The target is protein S100-A4.

Target sequence: MAYPLEKALDVMVSTFHKYSGKEGDKFKLNKSELKELLTRELPSFLGKRTDETAFQKLMSNLDCNKDNEVDFQEYCVFLSCIAMMCNEFFEGFPDKQPRKK

Starting minibinder sequence: IMNMFKALVKVIKKAKSRRIKIIMASILAYALAEAALDMPPKIKRLFRRAQRKARRIADRIKNGTISDEEIQELLDEIEEELDEIENN

Backbone model:
Amino acid sequence: MAYPLEKALDVMVSTFHKYSGKEGDKFKLNKSELKELLTRELPSFLGKRTDETAFQKLMSNLDCNKDNEVDFQEYCVFLSCIAMMCNEFFEGFPDKQPRKK
Amino acid sequence: IMNMFKALVKVIKKAKSRRIKIIMASILAYALAEAALDMPPKIKRLFRRAQRKARRIADRIKNGTISDEEIQELLDEIEEELDEIENN
């Protein structure tokens, strides 16, 4: 693996296909596949246990085209949201006193 | 864990896109519902109140039935509930 950002993109893509390839449309995540992805790959952020009602609402809000599956584009938007959350951690609890550097 | 919830609230406040607000609010609701499962009744109630407000934000943005001012009010209420949880 040459460069960490390229590795991260590769992992992002391969993770999607790991779970989308199990059932039905091999290029989309159904509800079961998405739940498994979250549980196994993002347990620190989401999905150690599942509140089914809350999970269904999350799924429905990701699924913009209302086919009850999450395509790769929707998955990317979701991961972008997680990354934005992580970025708030890097900024810490900033910014009462900006501009010291 | 509480830092995660506060981070989610901050992203919702900053987001310019309704889709990002909907998704982030849905993530927040899901995470709060999960966190509530292991809590004693008093704390669970605070998590559940916050979770319902996050769900309301997502649903009402999606339906076009909420103003920016109302979103901000609900987010402020969620932060107050998170602070109360953190201080217990």

All structures and binding outcomes described here come from prediction, and none has been measured.

The first candidate carries p.Ile27Phe in helix 2 of the binder, and predicted affinity is essentially unchanged. Ile27 rests against target Phe78, and the larger ring also reaches target Leu58 and Ile82. This hydrophobic patch appears to have room for an aromatic group without rewarding it. The starting design remains the parent sequence, the best so far and the basis for the next comparison.

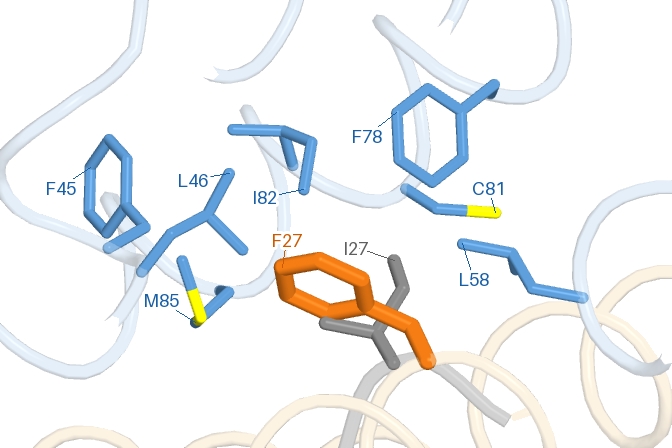
The p.Ile27Phe replacement, with the old side chain in gray, the new in orange, and target residues including Leu58, Phe78 and Ile82 in blue. Throughout, dashed lines are the polar contacts of just the one model drawn; the text counts only contacts that most of the models share.

In helix 1, p.Lys10Arg is predicted to be harmless but brings no gain. Lys10 only grazes target Glu88, whereas arginine lies against it and forms a salt bridge. Ion pairs must compete with water, which may explain why this one adds so little. Lysine is retained.

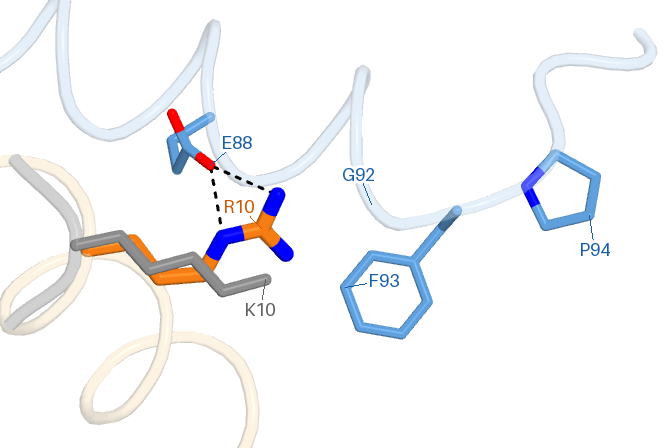
The p.Lys10Arg replacement with target Glu88, Gly92, Phe93 and Pro94.

With p.Leu8Met, also in helix 1, predicted affinity increases. Leu8 contacts target Met85, while methionine touches both Met85 and Phe45. Nearby packing shifts too: binder Val11 gains target Met85, and binder Met24 gains target Met84 and Met85, although binder Met4 and Ser26 lose packing against target Met85 and Asn61, respectively. A flexible, unbranched side chain plausibly lets this nonpolar cluster settle more closely. This candidate becomes the parent sequence.

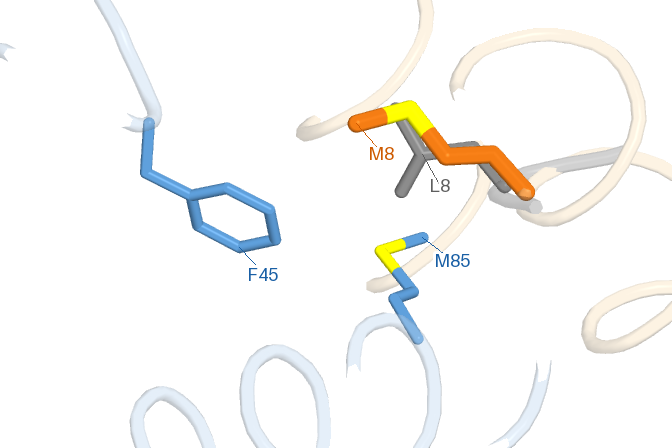
The p.Leu8Met replacement beside target Phe45 and Met85.

Combining p.Val11Phe and p.Lys14Ile in helix 1 is predicted to be severely damaging. In the parent sequence, Val11 sits against target Met84 and Met85, and Lys14 pairs with target Glu88. The candidate cannot be placed reliably on the target, so its contacts are unknown. Crowding by the ring, loss of the ion pair, or both could be responsible, and neither replacement is kept.

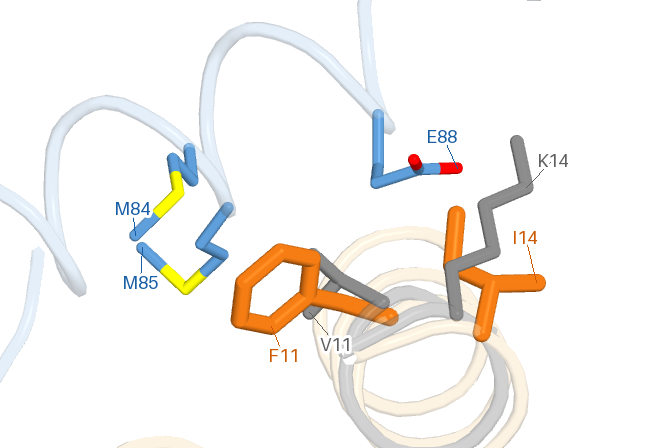
The p.Val11Phe and p.Lys14Ile replacements with target Met84, Met85 and Glu88.

A candidate pairing p.Lys14Gly in helix 1 with p.Tyr30Glu in helix 2 scores far below the parent sequence and is discarded. Again, no dependable binding arrangement emerges. Glycine cannot form the salt bridge to target Glu88 and tends to destabilize helices, while glutamate puts a charge where Tyr30 lay against target Leu46, Ala54, Phe55 and Leu58. Either could be costly, and their effects cannot be separated.

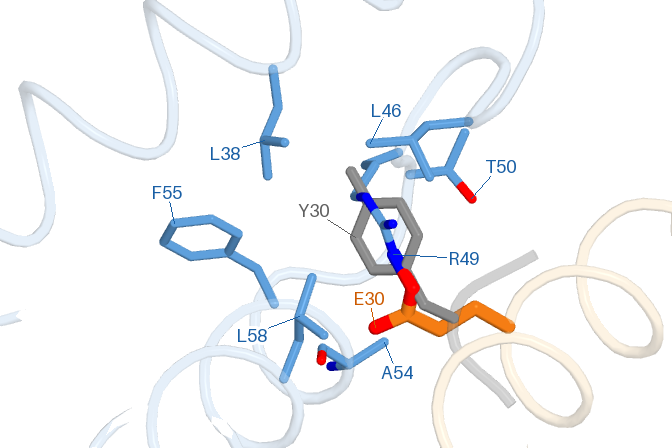
The p.Tyr30Glu replacement among target residues including Leu46, Ala54, Phe55 and Leu58.

The helix 1 replacement p.Met4Ile is predicted to be tolerated, with no advantage. Met4 touches target Phe45 and Phe89; isoleucine keeps only Phe89, and binder Met8 also loses Phe45. Contact with target Phe45 therefore seems dispensable, and is unlikely by itself to explain the benefit of Met8. The parent sequence stands.

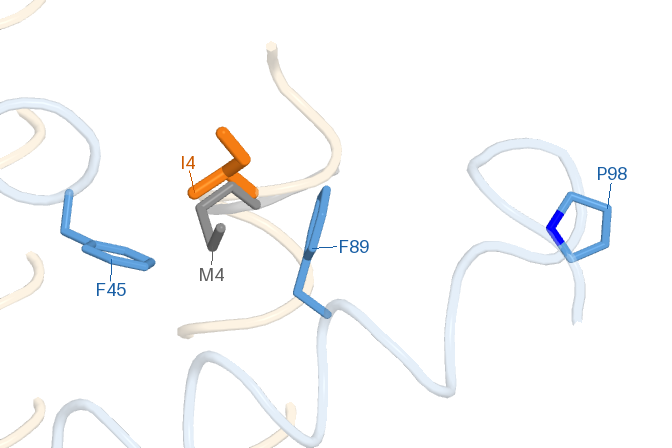
The p.Met4Ile replacement with target Phe45, Phe89 and Pro98.

When p.Met4Leu in helix 1 accompanies p.Glu34Gln in helix 2, the candidate scores about level with the parent sequence. Leucine preserves the contacts with target Phe45 and Phe89. Binder Glu34 lies against Gly47 and Arg49 in a target loop, whereas glutamine touches target Leu46 and Thr50 and hydrogen bonds to the target backbone at Leu46, Arg49 and Asp51. These bonds yield no net predicted benefit in this pairing, and neither replacement is adopted.

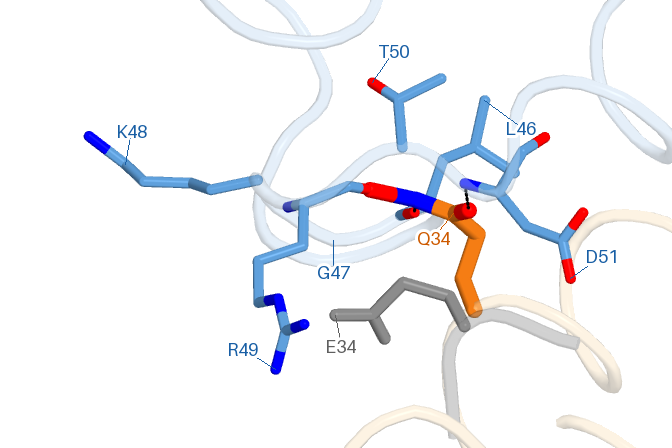
The p.Glu34Gln replacement beside the target segment from Leu46 to Asp51.

With p.Met24Leu and p.Asp38Glu, both in helix 2, predicted affinity decreases. Leucine keeps the contacts of Met24 with target Cys81 and Met85 but loses Met84, while either acid at position 38 pairs with target Arg49. Binder Asn3 also loses target Phe89 and Phe93, and binder Met4 loses target Phe45, although binder Lys14 gains a salt bridge to target Glu91. Disturbed packing around the branched leucine is the likelier cause, but it is not isolated. Both replacements are dropped.

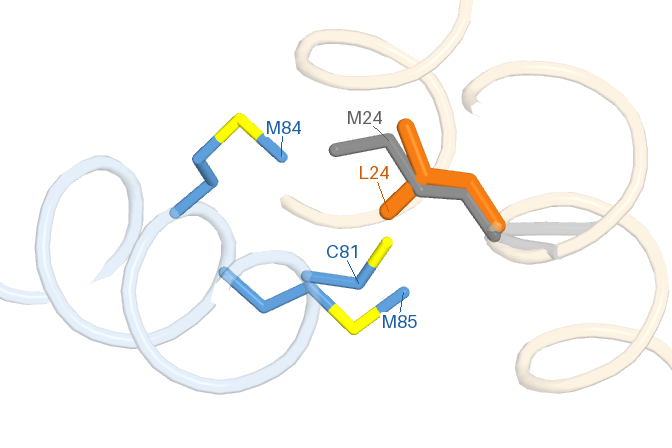
The p.Met24Leu replacement with target Cys81, Met84 and Met85.

Near the start of helix 1, p.Asn3Trp is predicted to be harmful and is not retained. Asn3 lies against target Phe89 and Phe93, and tryptophan keeps both while adding target Gly92. The contacts do not explain the decline, but they show that touching more of the target need not improve a design.

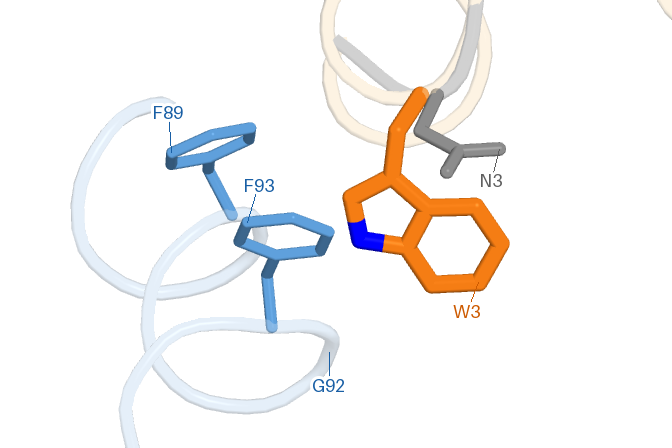
The p.Asn3Trp replacement with target Phe89, Gly92 and Phe93.

On introducing p.Met8His into helix 1, the modelled interface deteriorates. Histidine still meets target Met85 but no longer Phe45, and binder Met24 loses target Met84. A rigid, polar ring probably fits this nonpolar cluster less well than an adaptable methionine. Of the residues tried at position 8, only methionine is accompanied by that Met24 contact, and it stays.

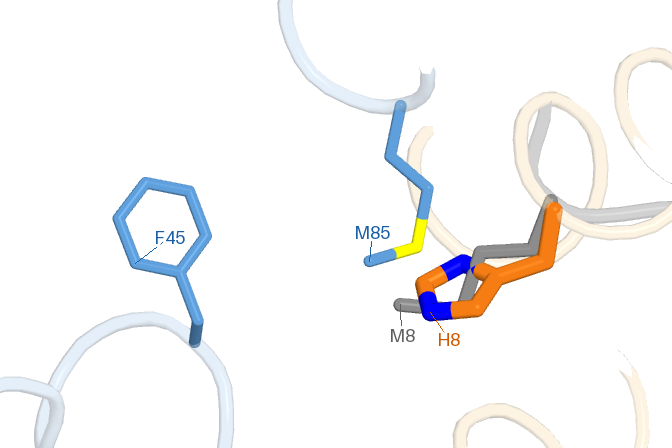
The p.Met8His replacement beside target Phe45 and Met85.

The candidate bearing p.Ile23Glu in helix 2 scores below the parent sequence. Ile23 nestles against target Leu62 and Cys81, whereas glutamate touches target Val77 instead. Surrounding contacts rearrange in both directions: binder Ile27 gains target Cys81, for example, while binder Val11 loses target Met85. The probable cost is that of moving a carboxylate out of water onto a hydrophobic surface, and isoleucine is kept.

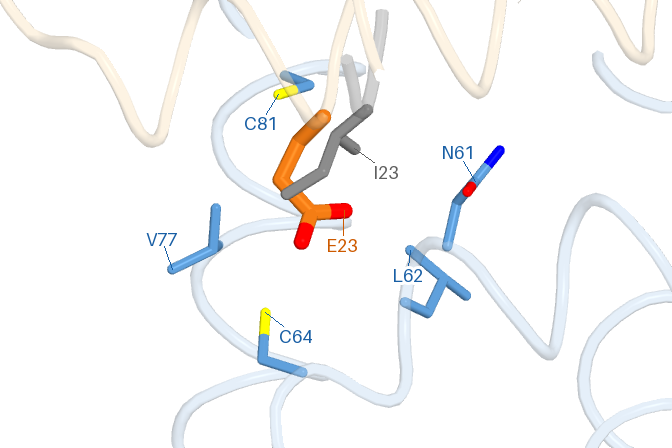
The p.Ile23Glu replacement among target residues including Leu62, Val77 and Cys81.

Further along helix 2, p.Asp38Tyr leaves predicted affinity about the same. Aspartate forms a salt bridge with target Arg49, which tyrosine scarcely reaches. That ion pair thus appears to contribute little, and the parent sequence is unchanged.

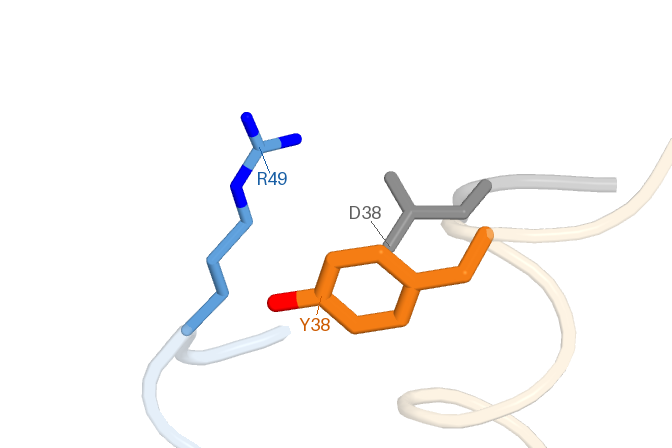
The p.Asp38Tyr replacement beside target Arg49.

With p.Glu34Asn in helix 2, predicted affinity increases markedly. Where glutamate rested against target Gly47 and Arg49, asparagine hydrogen bonds to the target backbone at Leu46, Arg49 and Asp51 and lies against Arg49 and Thr50. Binder Tyr30 now reaches target Leu38, and binder Leu37 gains a backbone hydrogen bond to target Arg49 and contact with Thr50.

Unlike a carboxylate, an amide can both donate and accept hydrogen bonds, which suits exposed loop backbone. Yet glutamine bonded to the same residues without benefit, albeit alongside p.Met4Leu. Length therefore seems to matter too, with the shorter asparagine perhaps drawing the loop closer to the helix. This candidate becomes the parent sequence.

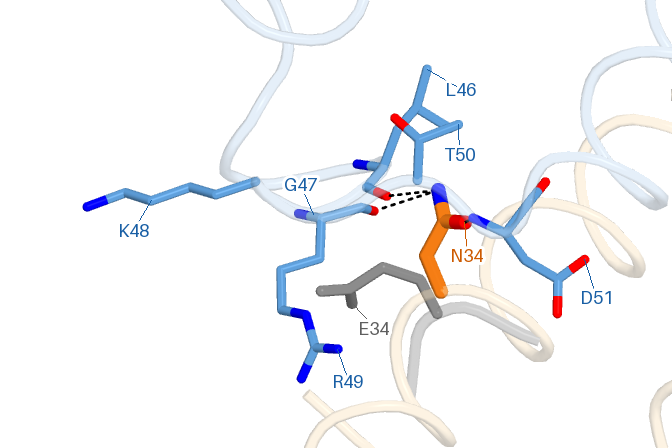
The p.Glu34Asn replacement beside the target segment from Leu46 to Asp51.

Together, p.Asn3Ser in helix 1 and p.Asp38Glu in helix 2 are predicted to be tolerated without gain, and neither is carried forward. Serine maintains the contacts with target Phe89 and Phe93, so a small polar residue appears sufficient there. Glutamate preserves the salt bridge to target Arg49 and adds packing against it. This result points further toward p.Met24Leu as the cause of the earlier decline, although the parent sequence has since changed.

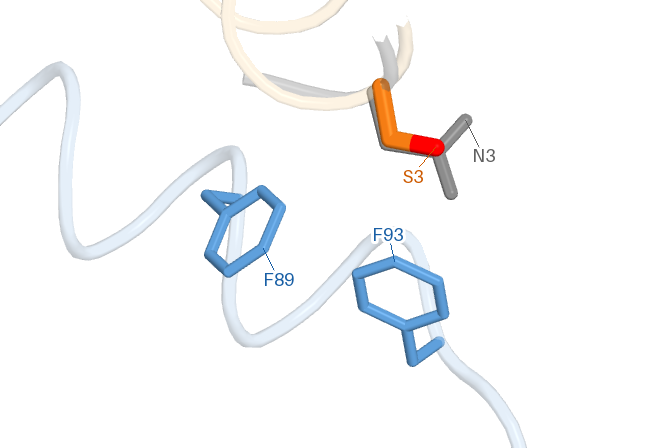
The p.Asn3Ser replacement with target Phe89 and Phe93.

When p.Ser26Asp and p.Leu37Asn are made in helix 2, the modelled interface deteriorates sharply, and both are rejected. Aspartate, like serine, touches target Leu58 and Asn61 and hydrogen bonds to the latter. Asn37, however, only brushes target Arg49 and Asp51, giving up the backbone hydrogen bond and the packing that Leu37 makes along this loop. Binder Asn34 also loses target Thr50. A loosened hold on the loop is a reasonable explanation, though a new charge beside target Leu58 may contribute.

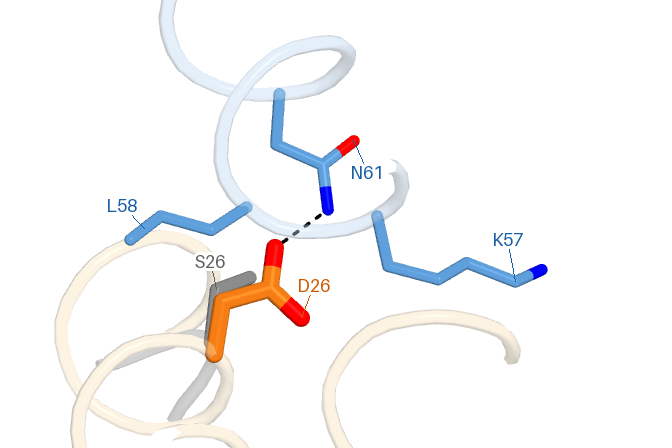
The p.Ser26Asp replacement with target Lys57, Leu58 and Asn61.

In helix 3, p.Arg55Ser makes no appreciable difference to predicted affinity. Arg55 holds a positive charge close to target Lys57, while serine is neutral and hardly touches it. The repulsion is presumably weak, perhaps because water screens these flexible side chains. Arginine remains in the parent sequence.

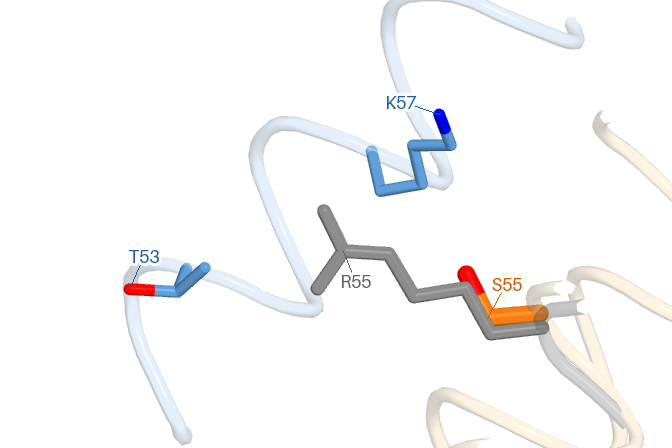
The p.Arg55Ser replacement with target Thr53 and Lys57.

The combination of p.Ile1Thr at the binder's amino terminus and p.Val11Ala in helix 1 is predicted to be advantageous, and both are kept. Neither residue at position 1 makes a persistent target contact. Alanine retains the contact of Val11 with target Met85 but gives up Met84, and binder Lys14 now lies against its salt-bridge partner, target Glu88. A small, helix-favoring residue may let helix 1 sit closer, consistent with the poor showing of the candidate containing Phe11. Neither replacement is tested alone, however, so the credit cannot be assigned.

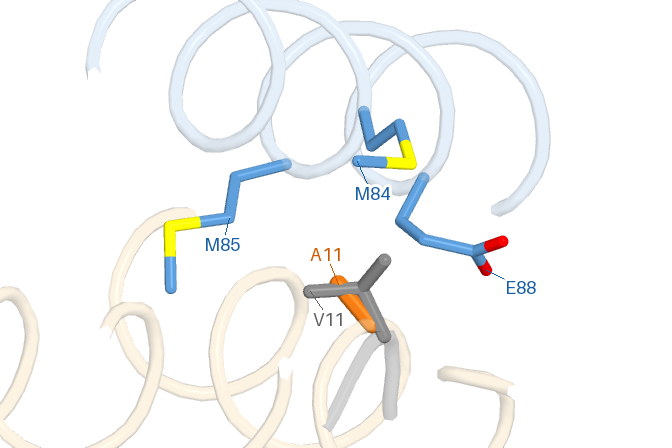
The p.Val11Ala replacement with target Met84, Met85 and Glu88.

The best design overall carries p.Ile1Thr, p.Leu8Met, p.Val11Ala and p.Glu34Asn. It scores far above the starting design, and its interface is predicted with confidence.

Final minibinder sequence: TMNMFKAMVKAIKKAKSRRIKIIMASILAYALANAALDMPPKIKRLFRRAQRKARRIADRIKNGTISDEEIQELLDEIEEELDEIENN

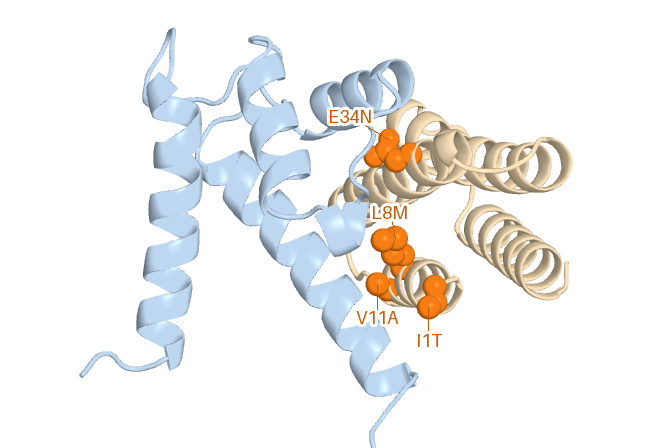
The whole final complex, with the target in pale blue, the binder in pale orange, and side chains that differ from the start as orange spheres.

Taken together, the predictions favor a binder that covers the hydrophobic helical surface of S100-A4 and grips the adjoining loop. In binder helix 2, nonpolar Ile23, Met24 and Ile27 cover target Leu62, Phe78, Cys81, Ile82, Met84 and Met85, with phenylalanine also accepted at position 27. Binder Tyr30 supplies an aromatic ring to the patch around target Leu46, Phe55 and Leu58. The clearest preference is for a short amide, asparagine, at binder position 34, bonded to the target backbone between Leu46 and Asp51, with binder Leu37 packed alongside. In helix 1, the predictions favor flexible methionine at position 8, a small polar residue at 3 and probably a small residue at 11, while position 4 accepts several aliphatic side chains. Binder Lys14 seems worth keeping opposite target Glu88, although it is only replaced alongside other changes.

The predictions disfavor a negative charge at binder position 23, histidine at 8 and tryptophan at 3. Paired replacements also suggest, less firmly, avoiding acids at 26 and 30, bulk at 11, leucine at 24 and a short polar residue at 37. Adjusting charge interactions at binder positions 10, 38 and 55 changes little, and the gains in predicted affinity appear to come from well-fitted nonpolar packing and a close hold on the target loop.